The starting design was a 119-residue nanobody that had no confident pose on its target, an antibiotic biosynthesis monooxygenase from Rhodobacterales. All the structures and binding effects here were computed, and none was measured.

Target sequence: MKYDADPASIVCLSGELLCSCTDDVAVIKDSLPEHIRLTLDEPGCLSFKVWQTDDALVWRVEESFISSLAFSHHLQRTRASAWWAATEAIPRNYRITGLETSE

Starting nanobody: QVQLVESGGGLVQAGGSLRLSCGASGTLSRFWIVGWYRQASGKQRELVASIKVKGTTIYADSVKGRFTISRDNAKNTVYLQMNSLKPEDTAVYYCKAQYQTADSAADYWGQGTQVTVSS

Structure prediction before any mutation:
Amino acid sequence: MKYDADPASIVCLSGELLCSCTDDVAVIKDSLPEHIRLTLDEPGCLSFKVWQTDDALVWRVEESFISSLAFSHHLQRTRASAWWAATEAIPRNYRITGLETSE
Amino acid sequence: QVQLVESGGGLVQAGGSLRLSCGASGTLSRFWIVGWYRQASGKQRELVASIKVKGTTIYADSVKGRFTISRDNAKNTVYLQMNSLKPEDTAVYYCKAQYQTADSAADYWGQGTQVTVSS
């Protein structure tokens, strides 16, 4: 049944946070627990995984949301958060799929 | 390490009901999101329903109103009640639990249980 559970409506984000030094890593470790808690509480969050890789300066991010609207709410909340304030200067290399084409 | 074991699958006629169970060797209350996914032969695995540690639920559009996910922390089990089953619900159903700490994450999957809905 092709109109049920449409994978194309799910928004996926994957990528990296690229620390330049151990101070960046410390900022992530201090700020991430609350960010994780708040993101996992968002009604439209299907999955949210952030972990440090074998390269201590590189963190992987993999997220999914039930819809573009849910993802937009996540971005809005994130940009207003203490997480964003603490980490916005750390470079991100993200890829996003599933966004609705705008009109 | 957490092991997830699904049960309750089987053969049922269209319009019937089944209840799937996902039991864990560890405490499910430590997992932020536990969900059911299904994979029909030759197709990609798709979300059916998920439930968060605080009880918020998400359902795929195709099952909304027919399926209900619930969790019983005392029994360390997540359930999927499937009513008004259709032949297109035929699939292997998998339980998934998502674990996240401050610096690590993991997904745990069960082995799957077959649900077959005959017309």

Numbering is sequential along each chain and follows no antibody scheme. Mutations are always in the nanobody, and each mutant was built on the current lead, which at first was the starting design.

The first mutant was I33P, in CDR1, where Ile33 had no contacts that could be assigned. Against the current lead, it was predicted to lose on binding. Its pose was also uncertain. Proline restricts the backbone and removes an amide hydrogen, so it may have disturbed the loop.

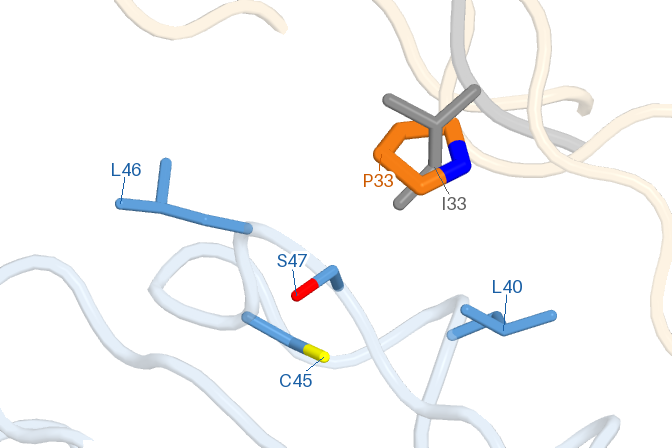
I33P near target Leu40, Cys45, Leu46 and Ser47, with the old side chain gray, the new one orange and target residues blue. Throughout, dashed lines are the polar contacts of just the one model drawn; the discussion ignores those that don't recur across predictions.

K52T shortened Lys52 in CDR2, whose partners were likewise unknown. Its computed effect on binding was unfavorable, and the pose stayed unresolved. Losing the lysine's reach or positive charge could have been the cause.

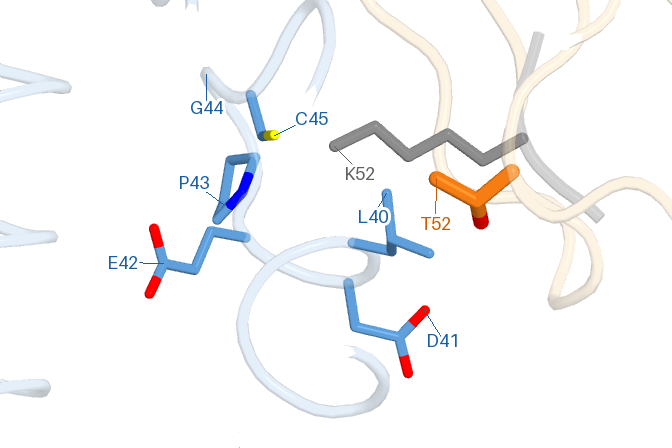
K52T beside the target stretch from Leu40 to Cys45.

K52V+Q98N changed the same lysine along with Gln98 in CDR3, neither of which had a defined partner. With these mutations, the nanobody was expected to bind less strongly. No reliable pose emerged, and the cost could not be divided between the two shorter side chains.

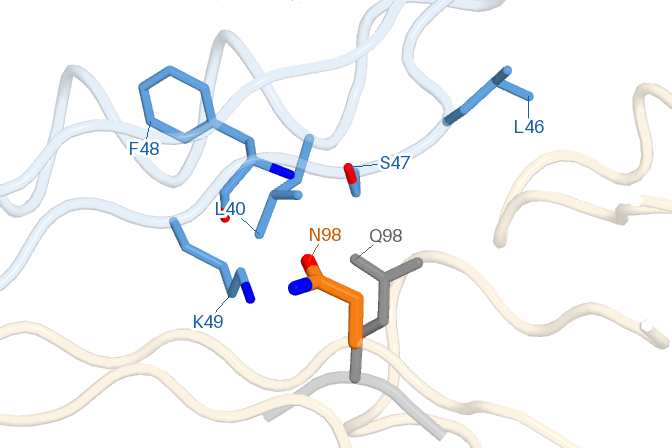
Q98N with target Leu40 and Leu46 through Lys49.

I58M+D107L replaced Ile58 in CDR2 and Asp107 in CDR3, both still unplaced on the target. Following this pair, modelled binding was less tight. One mutation added flexibility and the other removed a negative charge, but without a settled pose there were no contacts to explain the result.

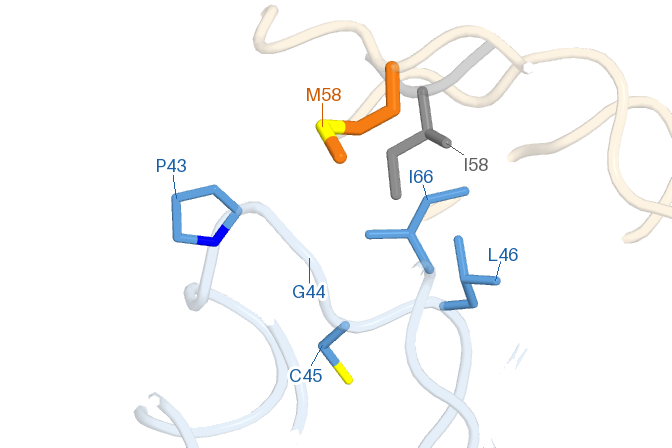
I58M near target Pro43 through Leu46 and Ile66.

A105G took the methyl group off Ala105, another CDR3 residue with no known contacts. Predicted binding was about unchanged. The pose remained uncertain, and the starting design was kept.

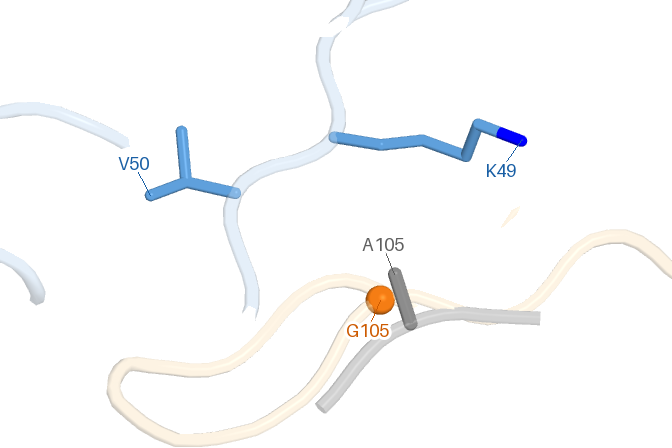
A105G beside target Lys49 and Val50.

S104G removed the neighboring side chain, Ser104, which also lacked an assigned partner. Against the current lead, it likely tied on predicted binding. Gly104 made no consistent contact with the target, suggesting that little depended on this side chain. The mutation was not kept.

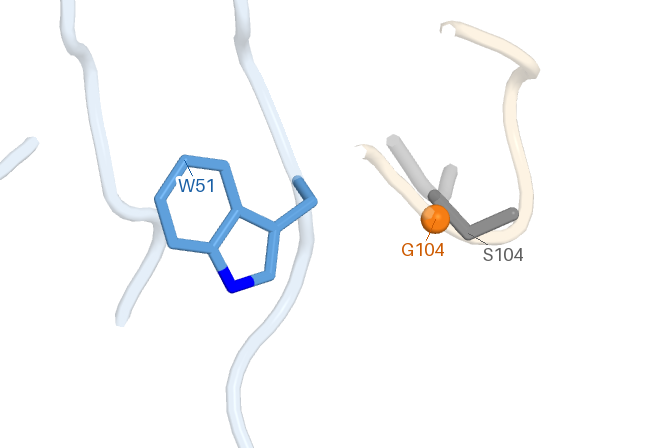
S104G with target Trp51.

I58W put a large aromatic ring in place of Ile58, which had no established footing on the target. Its computed effect on binding was strongly favorable. The nanobody now had a defined pose, with Trp58 lying against target Ile10, Leu46 and Ile66. Those three aliphatic side chains offer a hydrophobic patch, and a broad, rigid indole probably covered it better than isoleucine or methionine could. This mutant became the current lead.

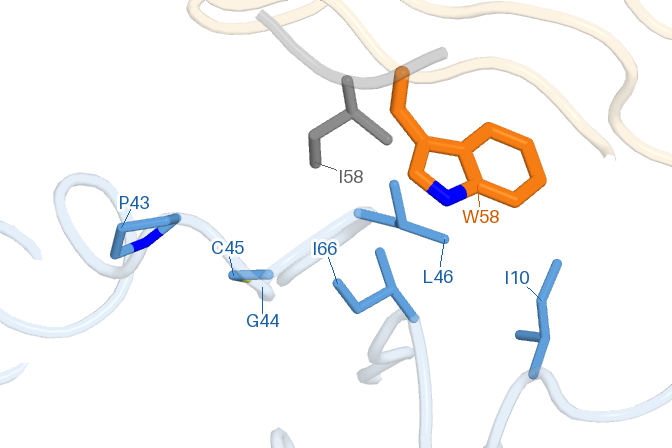
I58W among target Ile10, Pro43 through Leu46, and Ile66.

D107E added one methylene to Asp107, which in this pose rested against target Lys49 and formed a salt bridge with it. With this mutation, the nanobody was expected to bind more strongly. Glu107 kept the salt bridge, although the packing contact was gone. The longer side chain may have let the carboxylate meet the lysine at a more comfortable distance or angle. D107E was carried forward alongside I58W.

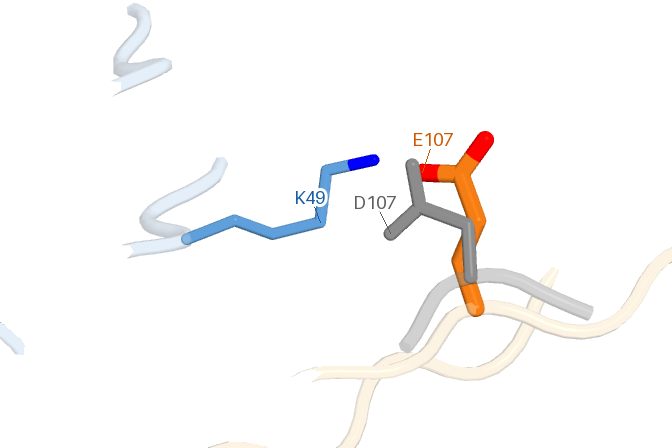
D107E next to target Lys49.

W32F reduced the ring of Trp32 in CDR1, which lay against target Leu40, Cys45, Ser47 and Phe48. Following this mutation, modelled binding was much less tight. Phe32 reached only Leu40 and Ser47, and the nanobody's Ala105 also lost contact with target Trp51. Being aromatic was apparently not enough here. The full indole seemed necessary to span the site, and perhaps to hold CDR3 in register too.

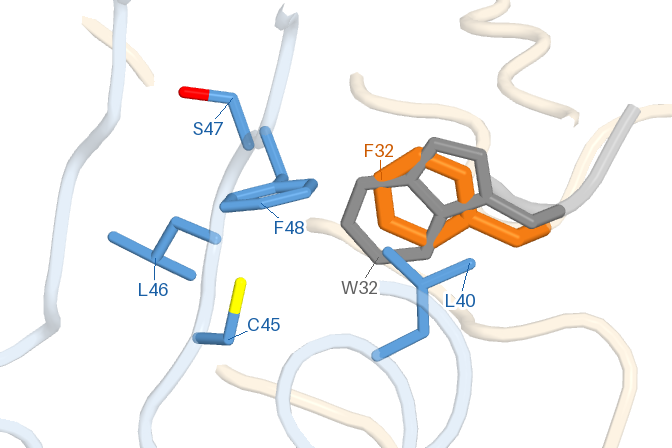
W32F with target Leu40 and Cys45 through Phe48.

W32I+W58I swapped two tryptophans for isoleucine: Trp32, with those same partners, and Trp58, on target Ile10, Leu46 and Ile66. Predicted binding was greatly reduced, and the nanobody no longer had a dependable pose. The pair did not separate the two effects, but the earlier single mutants had favored tryptophan at each position. Two compact side chains probably buried too little surface.

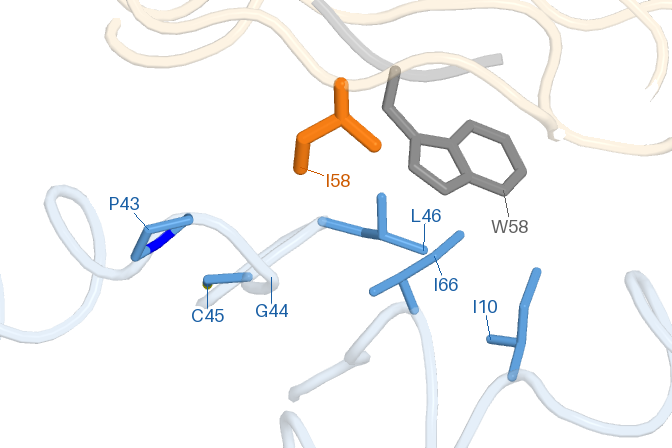
W58I near target Ile10, Pro43 through Leu46, and Ile66.

K52R changed Lys52, which in the current lead hydrogen-bonded to the backbone of target Leu40, Glu42 and Cys45. Against that lead, it was predicted to lose on binding by a wide margin. The pose became uncertain even though the charge was preserved. Those backbone groups lie where a target helix gives way to a loop, and their carbonyls can surround a compact ammonium group. Arginine's wider, flat guanidinium probably could not fit the same arrangement.

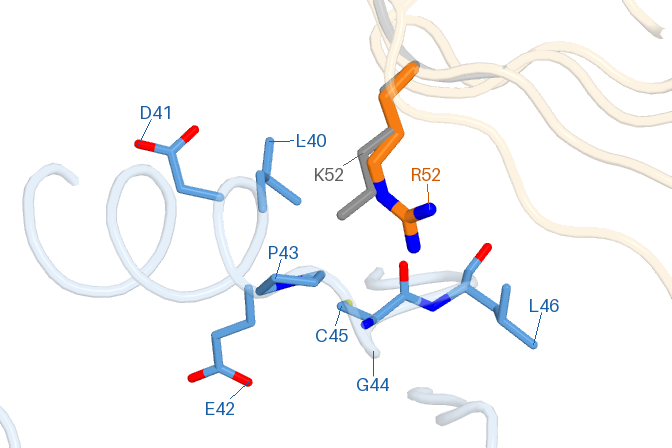
K52R laid onto the earlier design's pose, beside target Leu40 through Leu46.

A102L enlarged Ala102 in CDR3, which sat against Pro33 of the target helix. Its computed effect on binding was strongly unfavorable. The mutant could not be placed with confidence. There may have been too little room beside the helix for leucine, though no clash was established.

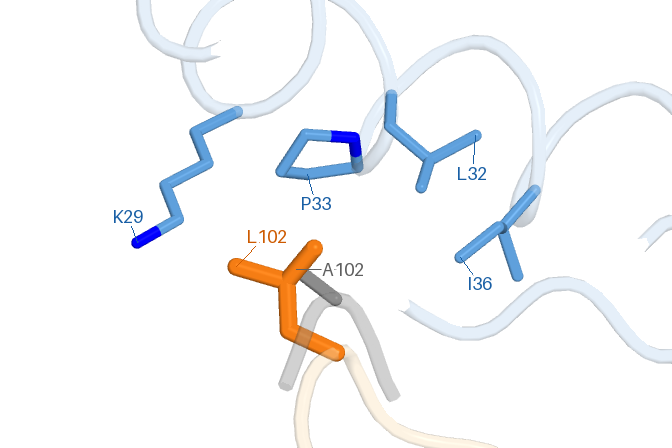
A102L facing target Lys29, Leu32, Pro33 and Ile36.

W32F+Q100Y combined the smaller CDR1 ring with a replacement for Gln100 in CDR3. Trp32 contacted target Leu40, Cys45, Ser47 and Phe48, while Gln100 lay against Ile36, Phe48 and Lys49 and hydrogen-bonded to the Val50 backbone. With these mutations, the nanobody was expected to bind far less strongly, and it had no reliable pose. W32F had already been very costly alone, so the most that could be said of tyrosine was that it did not rescue the loss.

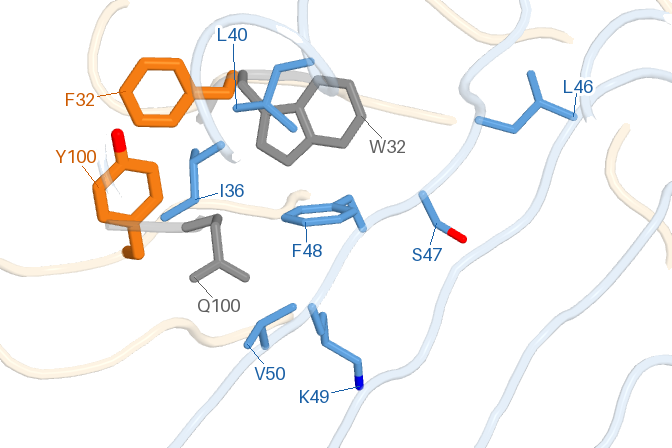
W32F+Q100Y laid onto the earlier design's pose, with target Ile36, Leu40 and Leu46 through Val50.

K52F put a nonpolar ring in place of Lys52 and its hydrogen bonds to the backbone of target Leu40, Glu42 and Cys45. Following this mutation, modelled binding was far less tight, and the pose was lost. A phenyl ring cannot donate those bonds. Taken with threonine, valine and arginine, this suggested that the site needed lysine's combination of length and a small charged tip.

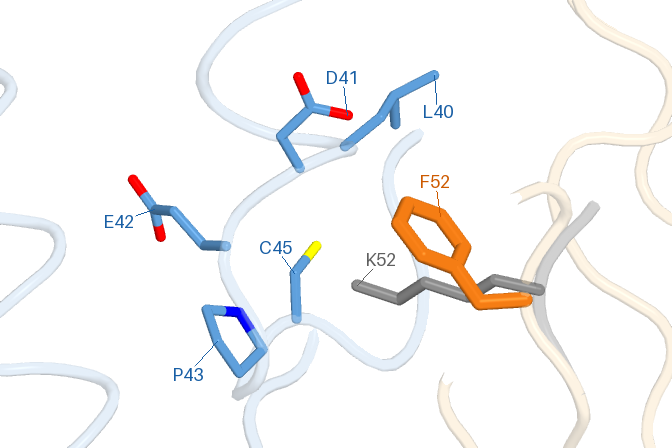
K52F laid onto the earlier design's pose, near target Leu40 through Pro43 and Cys45.

Q98E+T101S made two changes in CDR3. Gln98 lay against target Ser47 and Lys49 and hydrogen-bonded to the Phe48 backbone, while Thr101 only grazed Ile36. Predicted binding improved. Glu98 kept the glutamine's contacts and added a hydrogen bond to Ser47, and Ser101 still just brushed Ile36. Elsewhere, Trp32 gained target Leu46, while Gln100 lost its packing on Phe48 and Ala102 its packing on Pro33.

A carboxylate is a good acceptor for a serine hydroxyl and might also have benefited from the nearby Lys49. Since the mutations came together, however, neither could be given the credit. Both went into the current lead.

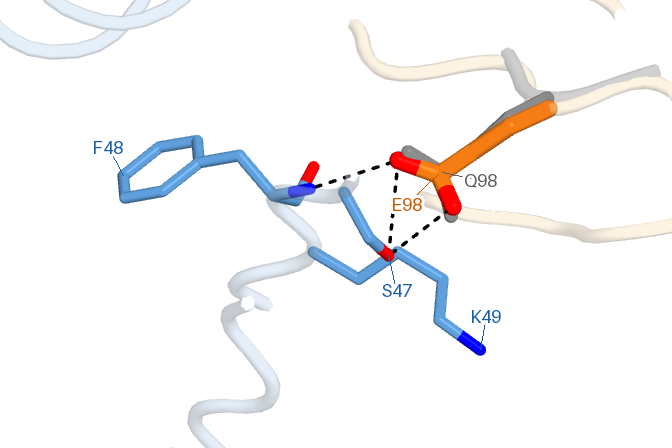
Q98E with target Ser47, Phe48 and Lys49.

E98Q+A105T restored glutamine at position 98 and enlarged Ala105. Glu98 had the contacts with target Ser47, Phe48 and Lys49 just described, and Ala105 touched Lys49 and Trp51. Against the current lead, the pair likely tied on predicted binding. Gln98 kept all of glutamate's contacts, including the Ser47 hydrogen bond, while Thr105 retained only Trp51. Gln100 gained packing on target Val50, and Ala102 regained Pro33. Either the charge at position 98 mattered little or the two mutations offset each other. The lead stayed as it was.

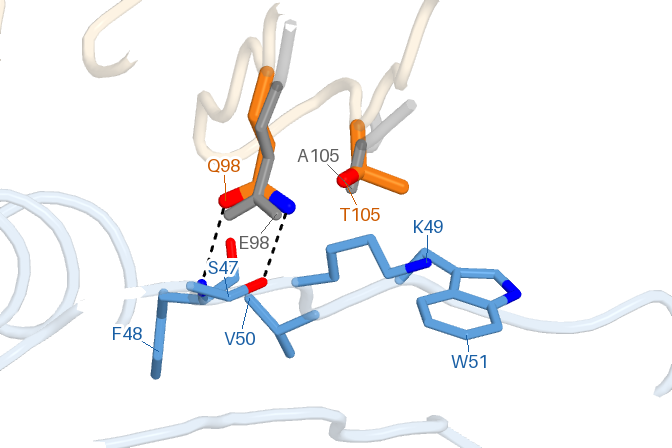
E98Q+A105T along target Ser47 through Trp51.

E107V replaced Glu107, the salt-bridge partner of target Lys49. Its computed effect on binding was strongly unfavorable, and no trustworthy pose remained. Valine is short and uncharged, so it presumably left the lysine without this partner. The earlier loss with I58M+D107L was consistent with that reading, although it involved a second mutation.

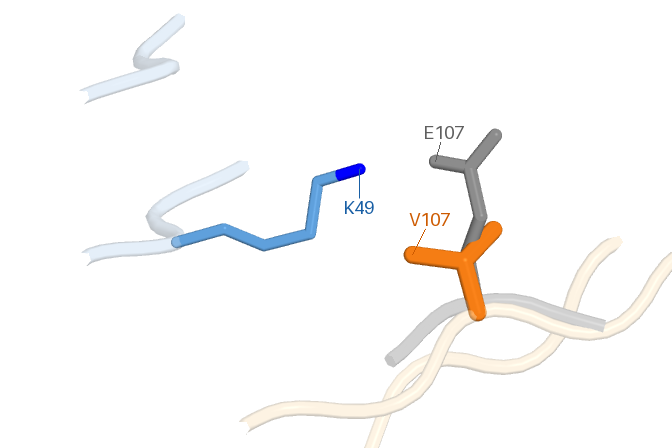
E107V laid onto the earlier design's pose, next to target Lys49.

E98Q+A102S changed Glu98, with its hydrogen bonds to target Ser47 and the Phe48 backbone, and Ala102, which now only skimmed Leu32, Pro33 and Ile36. With these mutations, the nanobody was expected to bind less strongly. Gln98 kept its packing and backbone bond but this time lacked the Ser47 hydrogen bond, and Ser102 skimmed the same residues as alanine. Trp32 lost target Leu46, while Gln100 regained Phe48. The missing bond could have been responsible, as could a hydroxyl facing a nonpolar helix surface.

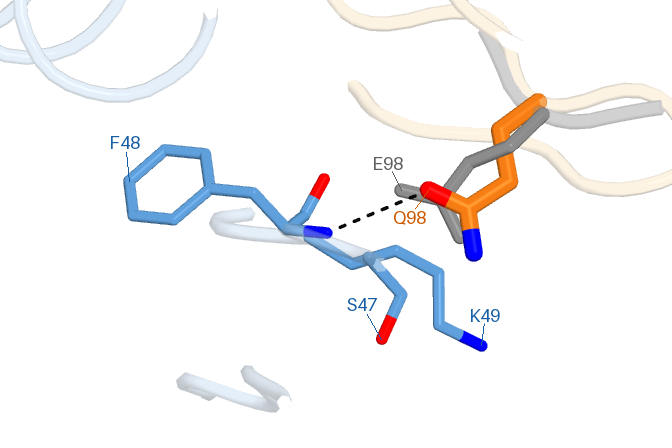
E98Q beside target Ser47, Phe48 and Lys49.

The best design overall was I58W+Q98E+T101S+D107E, which had a confidently modelled interface and was predicted to bind far better than the starting nanobody.

Final sequence: QVQLVESGGGLVQAGGSLRLSCGASGTLSRFWIVGWYRQASGKQRELVASIKVKGTTWYADSVKGRFTISRDNAKNTVYLQMNSLKPEDTAVYYCKAEYQSADSAAEYWGQGTQVTVSS

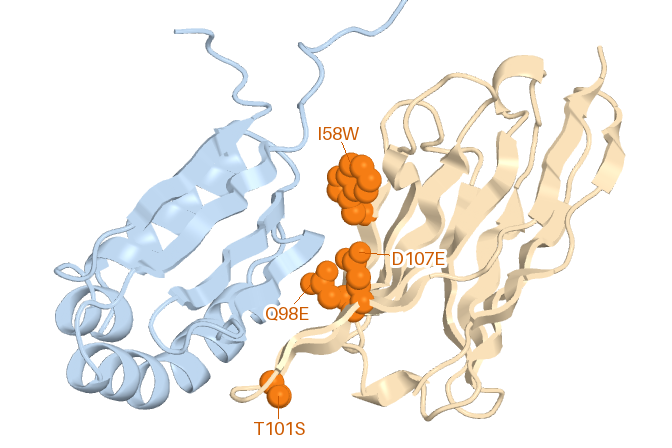
The final complex, with the target pale blue, the nanobody pale orange and the side chains that differ from the start shown as orange spheres.

On this target, the predictions favored two large aromatic anchors around the strand beginning at Leu46. The nanobody's Trp32 covered target Leu40 and Cys45 through Phe48, and its Trp58 ended up on Leu46 and Ile66. Nanobody Ile33 and framework Leu47 also leaned on target Leu46, with Leu47 reaching Ile10 as well.

Around that core, the predictions favored closely fitted polar groups: lysine at nanobody position 52 for the backbone of target Leu40, Glu42 and Cys45, and an acid at 107, preferably glutamate, for Lys49. Position 98 suited a side chain able to hydrogen-bond to Ser47 and the Phe48 backbone, with the case for glutamate over glutamine only suggestive. Nanobody Gln100 bonded to the target's Val50 backbone and Lys54 formed a salt bridge with Asp41, though neither was tested alone. Alanine suited position 102 beside the helix, while 105, against Lys49 and Trp51, seemed to tolerate other small residues.

The changes the predictions argued against most strongly were shrinking either tryptophan, replacing Lys52 even with arginine, putting a hydrophobic residue at 107, and adding bulk at 102.